Client: The target is ribonuclease E inhibitor RraB from Betaproteobacteria: MQDTWPSDADGDVFRRLASDDFDFSMSHSIDFNVDFDSWPPSPDLVTVLKNQYPKLRVFEPRDGYRGYIQFVVDAKLTYELVMFVQSEVSALVRSYGGICESWGVMNK

The starting antibody Fv, numbered sequentially along each chain: VH: QVQLQQPGAELVKPGASVKLSCKASGYTFTSHNIHWVKQRPGHGLEWIGEILPARGRTNYNEKIQKKATLTADKSSSTAFMQLSSLTSEDSAVYYCAREDKKGIMDVWGAGTTVTVSS VL: DILLTQSPAILSVSPGERVSFSCRASQSVSNSLHWYQQRTNGSPRLLIKYATTPASGIPSRFSGSGSGTDFTLSINSVESEDIANYYCQQDLYSTITFGSGTKLEIK

Predicted complex (target, then binder):
């Protein structure tokens, strides 16, 4: 049962969540991060992402931290969802120097 | 009903610190950001920062030096802002506000009037 | 930081008139622009979210329009209870900013 996830970094996160009794049956706020080769991102890209993912904020660079865009998806946390969102958003942002390859669950 | 309760006034001396409270009721305290906003007479509204009580995660207005420290006590459903090294420029009304599920400040406290006087 | 410039600083109108409040952002904030009302000695009250959507319980005489950098709050028939300061606020960028405010006076 707990070995239904692929043996990769994202699957390892799911296995750790399962071992900590995470409730996969309920909806969670799942945050995804888009990183960029240079700052700031194109305003056109920000508009496109905001239209598709309305819960979005642009985090400006600050003391030692690079800037990034974070958006939130409210859904049940599944491996398929995480991989789909990261893949679709990375394809969208690649030409703007962006990549979506990290995510986290926002706690209640 | 959602409420944020703040003390009405604080009188403090220059150089001192004060810890302002914002007691939440009527919702799940840990799952909504709490924002803090300063309003000096004649200066409008100035955002200080936000905290997510579930994780203690904070985000501050970098234009304001490390004047404010945000904390939350989950057991009492209370958010706190400590203001340090007070000067007359810190005399203002300080509001707390709850962020709704969509990230918008929809419920505000009545504000605490801080007066810094020698 | 996103500068929000509100104009004019003071609006004086007669009851029943239509009034419009302007908010201009220093760069695009998409639709992440919200409007607040603050009566004398009161707390801010959310009026319009995402530029155009009235908040719960807001009278139908209030409306919002615009996107990007130019935003308008309108009251189509001003009532005496609308005497207040009005602020715009953006949250597209993580450093949240408010506009300078417009005071509405009724003659």
């Amino acid at each position: 049962m707990q070995d239904t996830w692929p043996s990769d970094a994202d699957g390892d996160v799911f296995r750790r969540l399962a071992s900590d009794d995470f409730d996969f049956s309920m909806s969670h706020s799942i945050d995804f991060n888009v990183d960029f080769d240079s700052w700031p991102p194109s305003p056109d890209l920000v508009t496109v992402l905001k239209n598709q993912y309305p819960k979005l904020r642009v985090f400006e660079p600050r003391d030692g931290y690079r800037g990034y865009i974070q958006f939130v998806v409210d859904a049940k946390l599944t491996y398929e969802l995480v991989m789909f969102v990261q893949s679709e958003v990375s394809a969208l942002v690649r030409s703007y120097g962006g990549i979506c390859e990290s995510w986290g669950v926002m706690n209640k | 009903q959602v409420q944020l309760q703040q003390p009405g006034a604080e009188l403090v001396k220059p150089g001192a610190s004060v810890k302002l409270s914002c007691k939440a009721s009527g919702y799940t305290f840990t799952s909504h950001n709490i924002h803090w906003v300063k309003q000096r007479p004649g200066h409008g509204l100035e955002w200080i920062g936000e905290i997510l009580p579930a994780r203690g995660r904070t985000n501050y207005n970098e234009k304001i030096q490390k004047k404010a420290t945000l904390t939350a006590d989950k057991s009492s459903s209370t958010a706190f802002m400590q203001l340090s090294s007070l000067t007359s420029e810190d005399s203002a009304v300080y509001y707390c506000a709850r962020e709704d599920k969509k990230g918008i400040m929809d419920v505000w406290g009545a504000g605490t009037t801080v007066t810094v006087s020698s | 930081d996103i500068l929000l410039t509100q104009s004019p600083a003071i609006l004086s109108v007669s009851p029943g008139e239509r009034v419009s409040f302007s908010c201009r952002a220093s760069q695009s904030v998409s639709n992440s622009l919200h409007w607040y009302q603050q009566r004398t000695n009161g707390s801010p009250r959310l009026l319009i979210k995402y530029a155009t959507t009235p908040a719960s319980g807001i009278p139908s005489r209030f409306s919002g329009s615009g996107s990007g950098t130019d935003f308008t709050l309108s009251i189509n028939s001003v009532e005496s209870e609308d005497i207040a300061n009005y602020y715009c606020q953006q949250d597209l960028y993580s450093t949240i900013t408010f506009g300078s405010g417009t005071k509405l006076e009724i003659k």

Consultant: Every structure and effect on binding here is a computational prediction, not a measurement.

Client: What does light-chain tyrosine 93 to asparagine do to complex formation?

Consultant: It is predicted to be disfavoured. This CDR-L3 tyrosine lies against target Val58 and Glu60, and asparagine leaves no reliable pose, perhaps because it cannot cover that surface.

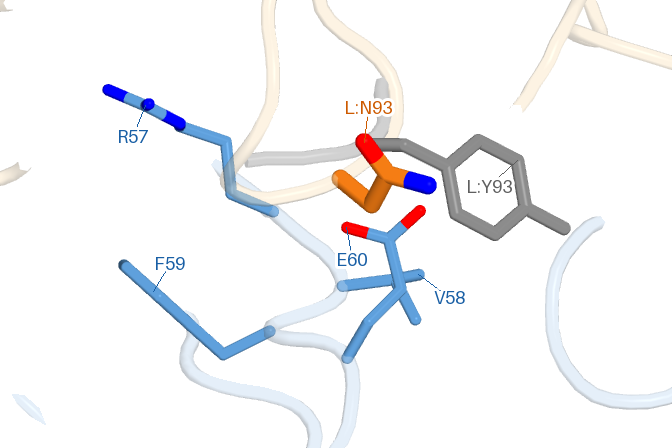
Light-chain tyrosine 93 to asparagine, overlaid on the parent pose by target Val58 and Glu60, with old side chain gray, new orange and target blue. In every panel, a dashed line is a polar contact in that particular model; some don't hold up in repeat predictions, and the text doesn't count them.

Client: Heavy-chain alanine 54 to methionine: gain, loss, or wash?

Consultant: A predicted wash. The CDR-H2 alanine only grazes target Lys108, and methionine finds no lasting partner.

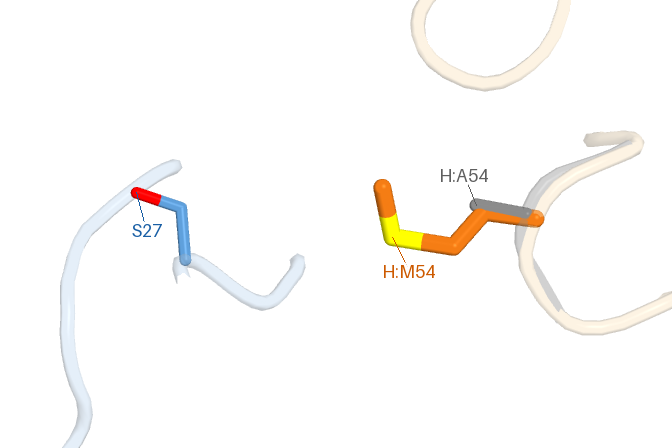
Heavy-chain alanine 54 to methionine near target Ser27, with the parent overlaid on the new pose.

Client: Light-chain leucine 92 to alanine: keep or toss?

Consultant: Toss; predicted binding worsens. This CDR-L3 leucine nestles against target Val46 and Val58 and makes a backbone hydrogen bond with Val58. Alanine leaves the pose uncertain, suggesting that the hydrophobic bulk matters.

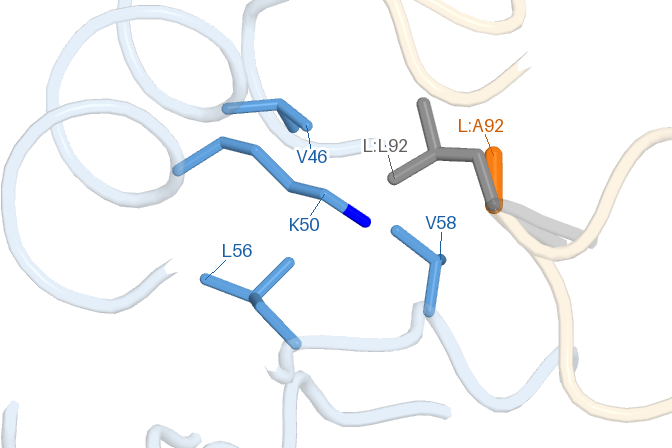
Light-chain leucine 92 to alanine, with target Val46 and Val58.

Client: Does light-chain tyrosine 50 to phenylalanine improve recognition?

Consultant: Yes, predicted recognition improves, so this becomes the parent sequence. Without its hydroxyl, the CDR-L2 ring brushes target Pro54 as well as Lys50. Light-chain Asp91 gains a backbone hydrogen bond to target Arg57 and light-chain Ile96 settles against that arginine, while heavy-chain Asn59 loses its bond to target Arg62. The benefit may be indirect.

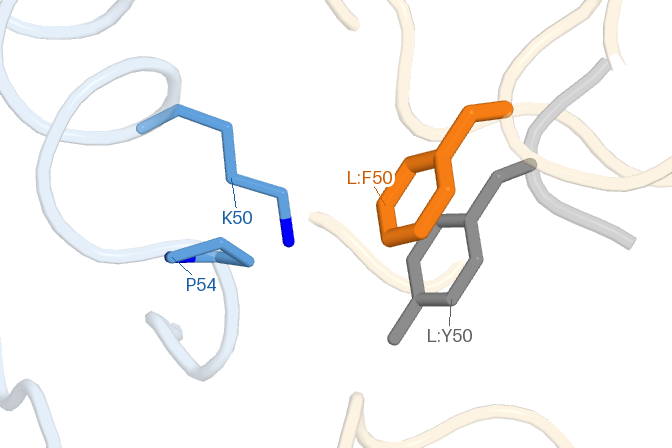
Light-chain tyrosine 50 to phenylalanine, with target Lys50 and Pro54.

Client: Would heavy-chain asparagine 59 to isoleucine bind weaker than the parent sequence, or stronger?

Consultant: Probably neither; they are predicted to be roughly equal. In CDR-H2, isoleucine packs against target Phe59, which asparagine only skims. However, heavy-chain Glu99 and light-chain Asp91 lose their bonds to target Arg57, possibly cancelling the benefit.

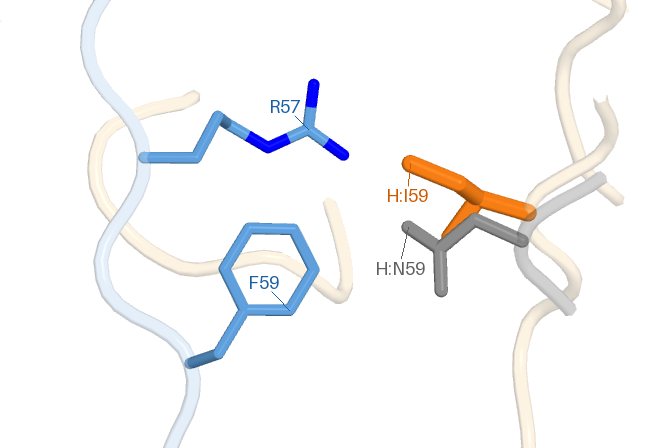
Heavy-chain asparagine 59 to isoleucine, with target Arg57 and Phe59.

Client: How does light-chain serine 30 to arginine affect complex formation?

Consultant: It is predicted to be strongly disfavoured. The CDR-L1 serine sits at the edge of target Thr47 and Lys50. Arginine yields no dependable pose, plausibly because it brings bulk and positive charge beside that lysine.

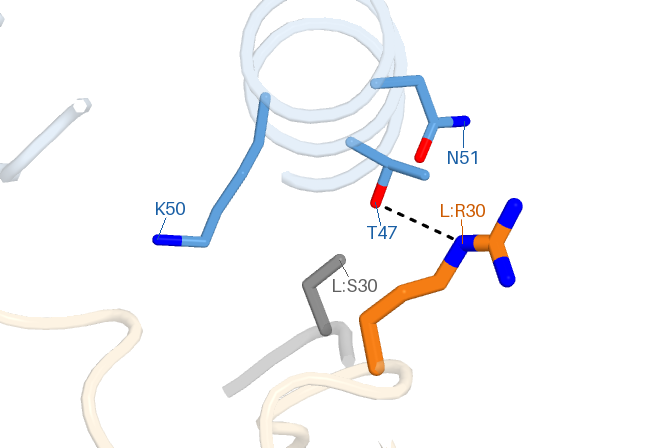
Light-chain serine 30 to arginine, with target Thr47, Lys50 and Asn51.

Client: Heavy-chain leucine 52 to isoleucine with light-chain isoleucine 96 to threonine: gain, loss, or wash?

Consultant: A predicted loss, with no settled pose. The CDR-H2 leucine grazes target Met106, and the CDR-L3 isoleucine rests on target Arg57. Smaller, polar threonine may support the arginine less well, but this step cannot separate the mutations.

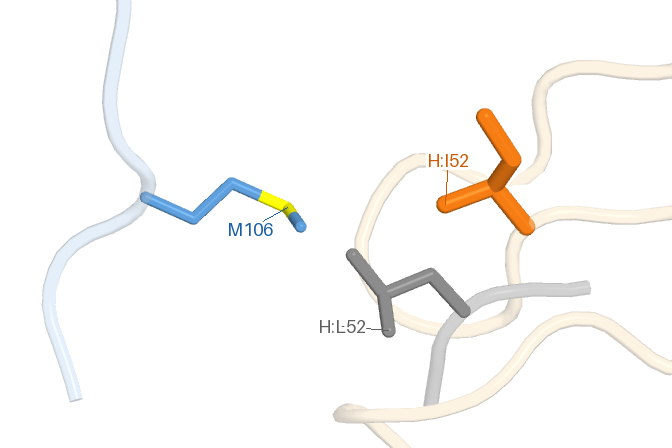
Heavy-chain leucine 52 to isoleucine, with target Met106.

Client: Keep or toss heavy-chain serine 31 to tryptophan?

Consultant: Toss; binding is expected to worsen. The CDR-H1 serine lightly touches target Ser29. With tryptophan the pose becomes unreliable, perhaps for lack of room.

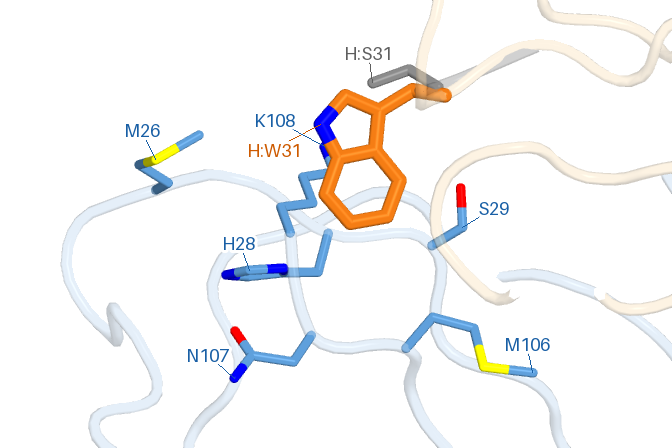
Heavy-chain serine 31 to tryptophan, overlaid on the parent pose near target Ser29, Met106 and Lys108.

Client: Do heavy-chain leucine 52 to lysine and arginine 57 to threonine together improve recognition?

Consultant: No; predicted recognition is about unchanged. Within CDR-H2, threonine gives up the arginine's salt bridge to target Asp31, while lysine takes it over and packs against target Met106, apparently compensating. Hydrogen bonds around target Arg62 reshuffle, and heavy-chain Glu99 loses its bridge to target Arg57.

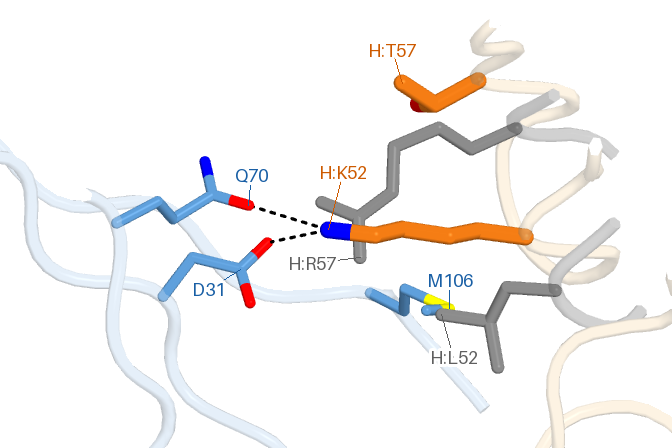
Heavy-chain leucine 52 to lysine and arginine 57 to threonine, with target Asp31 and Met106.

Client: Would heavy-chain glutamate 50 to lysine bind weaker or stronger?

Consultant: Much weaker, the prediction says. This CDR-H2 glutamate forms a salt bridge with target Arg57. Lysine gives no credible pose, presumably because attraction turns into repulsion.

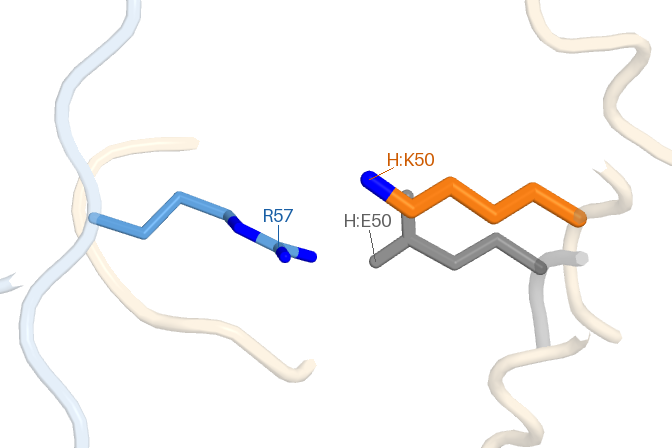
Heavy-chain glutamate 50 to lysine, with target Arg57.

Client: What do heavy-chain leucine 52 to histidine and light-chain asparagine 31 to phenylalanine do to complex formation?

Consultant: It is predicted to be strongly favoured, and both join the parent sequence. Histidine hydrogen-bonds to target Ser29, where leucine only brushed Met106. In CDR-L1, phenylalanine spreads across the target's helical Thr47, Lys50 and Asn51, which offer its ring a surface that asparagine hardly used. Either or both could explain the gain, which comes despite heavy-chain Glu99 losing its bridge to target Arg57.

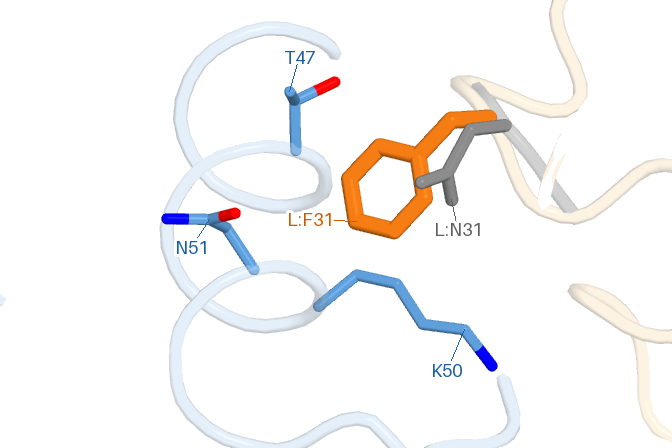
Light-chain asparagine 31 to phenylalanine, with target Thr47, Lys50 and Asn51.

Client: Light-chain isoleucine 96 to alanine: gain, loss, or wash?

Consultant: A large predicted loss. Alanine no longer reaches target Arg57. Light-chain Asp91 also loses its bond to that arginine, and heavy-chain His52 its bond to target Ser29, so isoleucine's bulk may steady the wider interface.

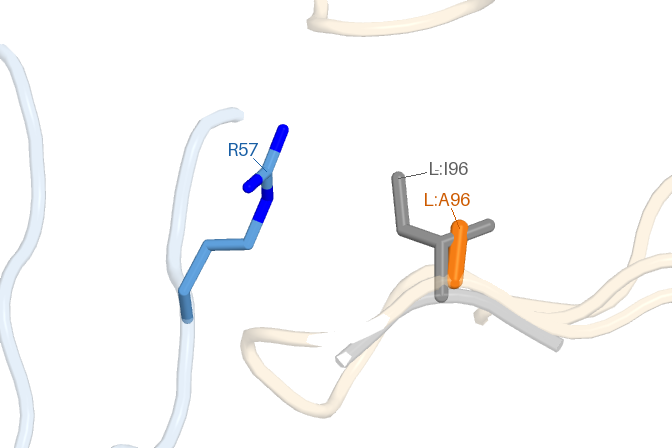
Light-chain isoleucine 96 to alanine, with target Arg57.

Client: Light-chain tyrosine 93 to threonine: keep or toss?

Consultant: Toss; predicted binding worsens sharply, and no convincing pose remains. Like asparagine, threonine is probably too small to replace the ring over target Val58 and Glu60.

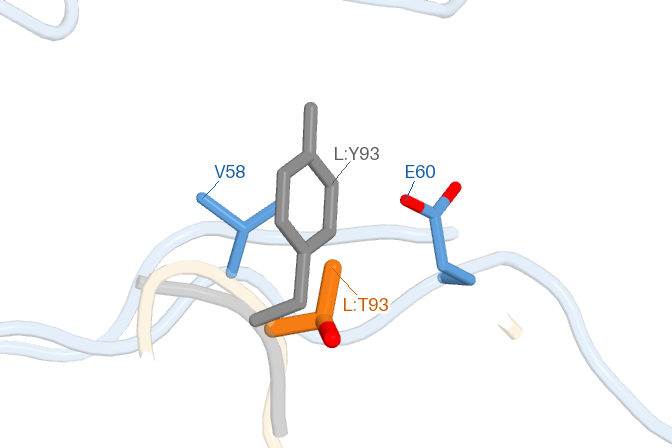
Light-chain tyrosine 93 to threonine, with target Val58 and Glu60.

Client: Does heavy-chain histidine 35 to serine with light-chain tyrosine 93 to asparagine improve recognition?

Consultant: No, predicted recognition is far worse, with the pose in doubt. The CDR-H1 histidine only skims target Arg57, while the tyrosine covers target Val58 and Glu60. The asparagine hurt on its own earlier, so serine's share is unclear.

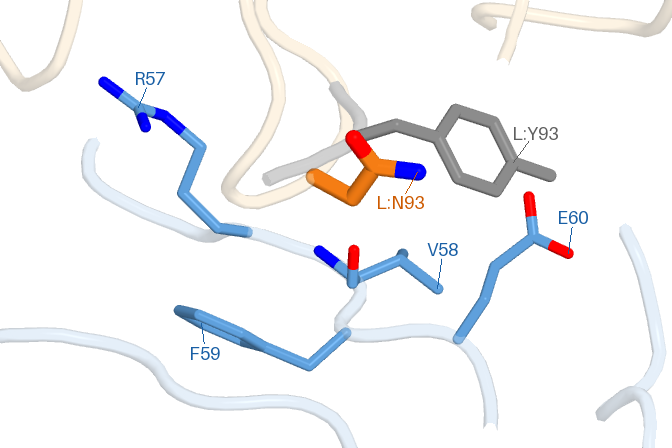
Light-chain tyrosine 93 to asparagine, overlaid on the parent pose along target Arg57 to Glu60.

Client: Would heavy-chain lysine 101 to aspartate bind weaker or stronger?

Consultant: Stronger, by prediction, and it enters the parent sequence. In CDR-H3, lysine grazes target Lys55 and Asp74, and aspartate just Lys55. A negative charge may suit that neighbour better, though no salt bridge forms. Elsewhere, heavy-chain Ser31 gains a hydrogen bond to target Lys108, and heavy-chain Ala54 packs against the same lysine.

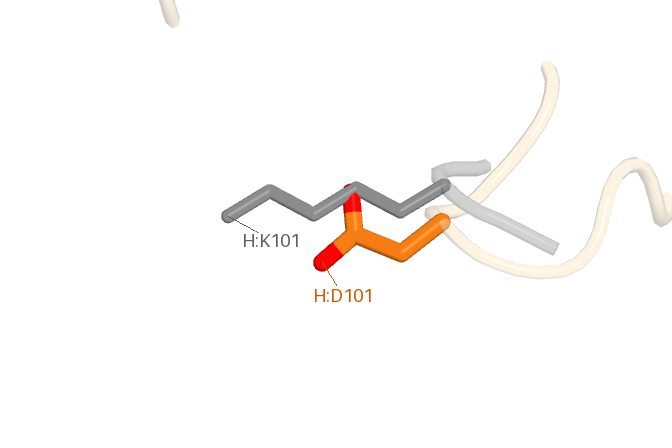
Heavy-chain lysine 101 to aspartate, with no target residue close enough to draw.

Client: How do heavy-chain serine 31 to aspartate and light-chain serine 94 to tyrosine affect complex formation?

Consultant: It is predicted to be disfavoured. Aspartate drops serine's hydrogen bond to target Lys108. In CDR-L3, tyrosine preserves the backbone bonds to target Arg57 and Val58 and the packing against Phe59, but light-chain Asp91 loses its bond to that arginine. Either mutation could be responsible.

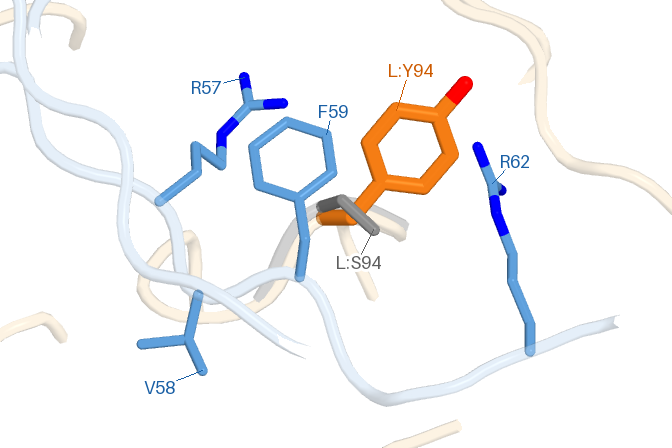
Light-chain serine 94 to tyrosine, with target Arg57, Val58, Phe59 and Arg62.

Client: Heavy-chain asparagine 59 and aspartate 101, both to glutamine: gain, loss, or wash?

Consultant: A predicted loss. Position 59 trades a faint contact with target Arg57 for one with Phe59, and position 101 stays near target Lys55 while brushing Asp74. Losing the negative charge might matter, but these contacts explain little.

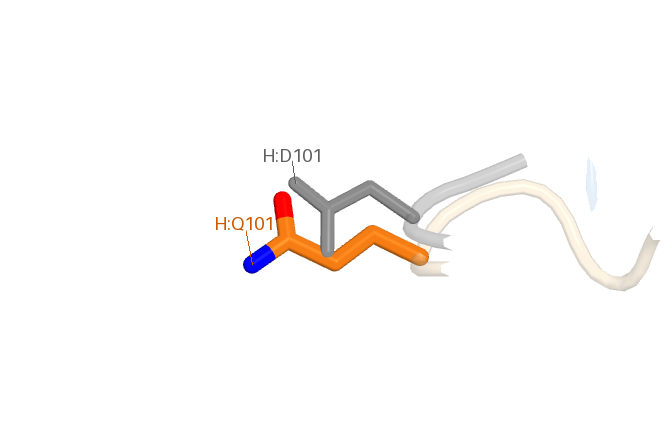
Heavy-chain aspartate 101 to glutamine, with no target residue close enough to draw.

Client: Keep or toss light-chain isoleucine 96 to leucine?

Consultant: Either; predicted binding is about the same, so the parent sequence stays. Leucine meets target Arg57 more lightly, and heavy-chain Ser31 loses its bond to target Lys108. Unlike alanine, leucine seems to supply enough bulk.

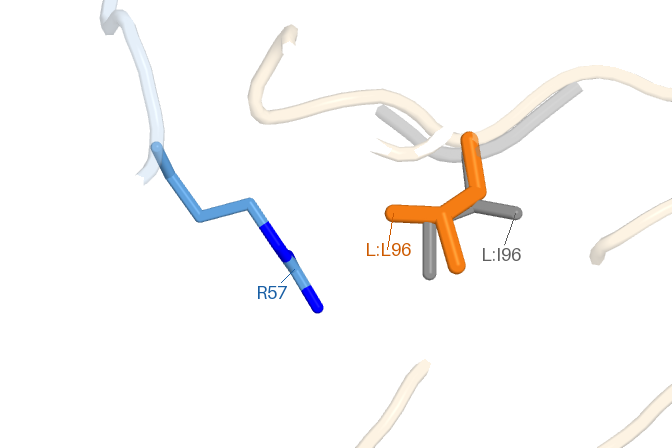
Light-chain isoleucine 96 to leucine, with target Arg57.

Client: Which design comes out best?

Consultant: The one combining light-chain tyrosine 50 to phenylalanine and asparagine 31 to phenylalanine with heavy-chain leucine 52 to histidine and lysine 101 to aspartate. It has a confidently modelled interface and is predicted to bind far better than the start: VH: QVQLQQPGAELVKPGASVKLSCKASGYTFTSHNIHWVKQRPGHGLEWIGEIHPARGRTNYNEKIQKKATLTADKSSSTAFMQLSSLTSEDSAVYYCAREDDKGIMDVWGAGTTVTVSS VL: DILLTQSPAILSVSPGERVSFSCRASQSVSFSLHWYQQRTNGSPRLLIKFATTPASGIPSRFSGSGSGTDFTLSINSVESEDIANYYCQQDLYSTITFGSGTKLEIK

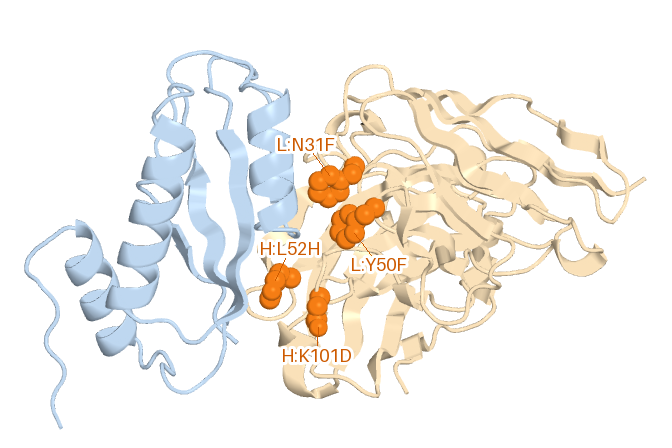
The final complex, with target pale blue, binder pale orange and mutated side chains as orange spheres.

Client: What does this target want from a binder?

Consultant: The predictions favour a grip on the target's strand from Arg57 to Phe59. Its Arg57 takes salt bridges from heavy-chain Glu50 and, in the final model, Glu99, with isoleucine or leucine alongside at light-chain 96. Light-chain 92 and 94 bond to the strand's backbone, while hydrophobic Leu92 and aromatic Tyr93 cover target Val58.

Around that core, they favour light-chain Phe31 on the target helix together with heavy-chain His52 by target Ser29, plus phenylalanine at light-chain 50 and aspartate at heavy-chain 101. A positive side chain from CDR-H2 suits target Asp31.

They argue against shrinking light-chain 92, 93 or 96, putting positive charge at heavy-chain 50 or light-chain 30, and replacing the small heavy-chain Ser31 with tryptophan.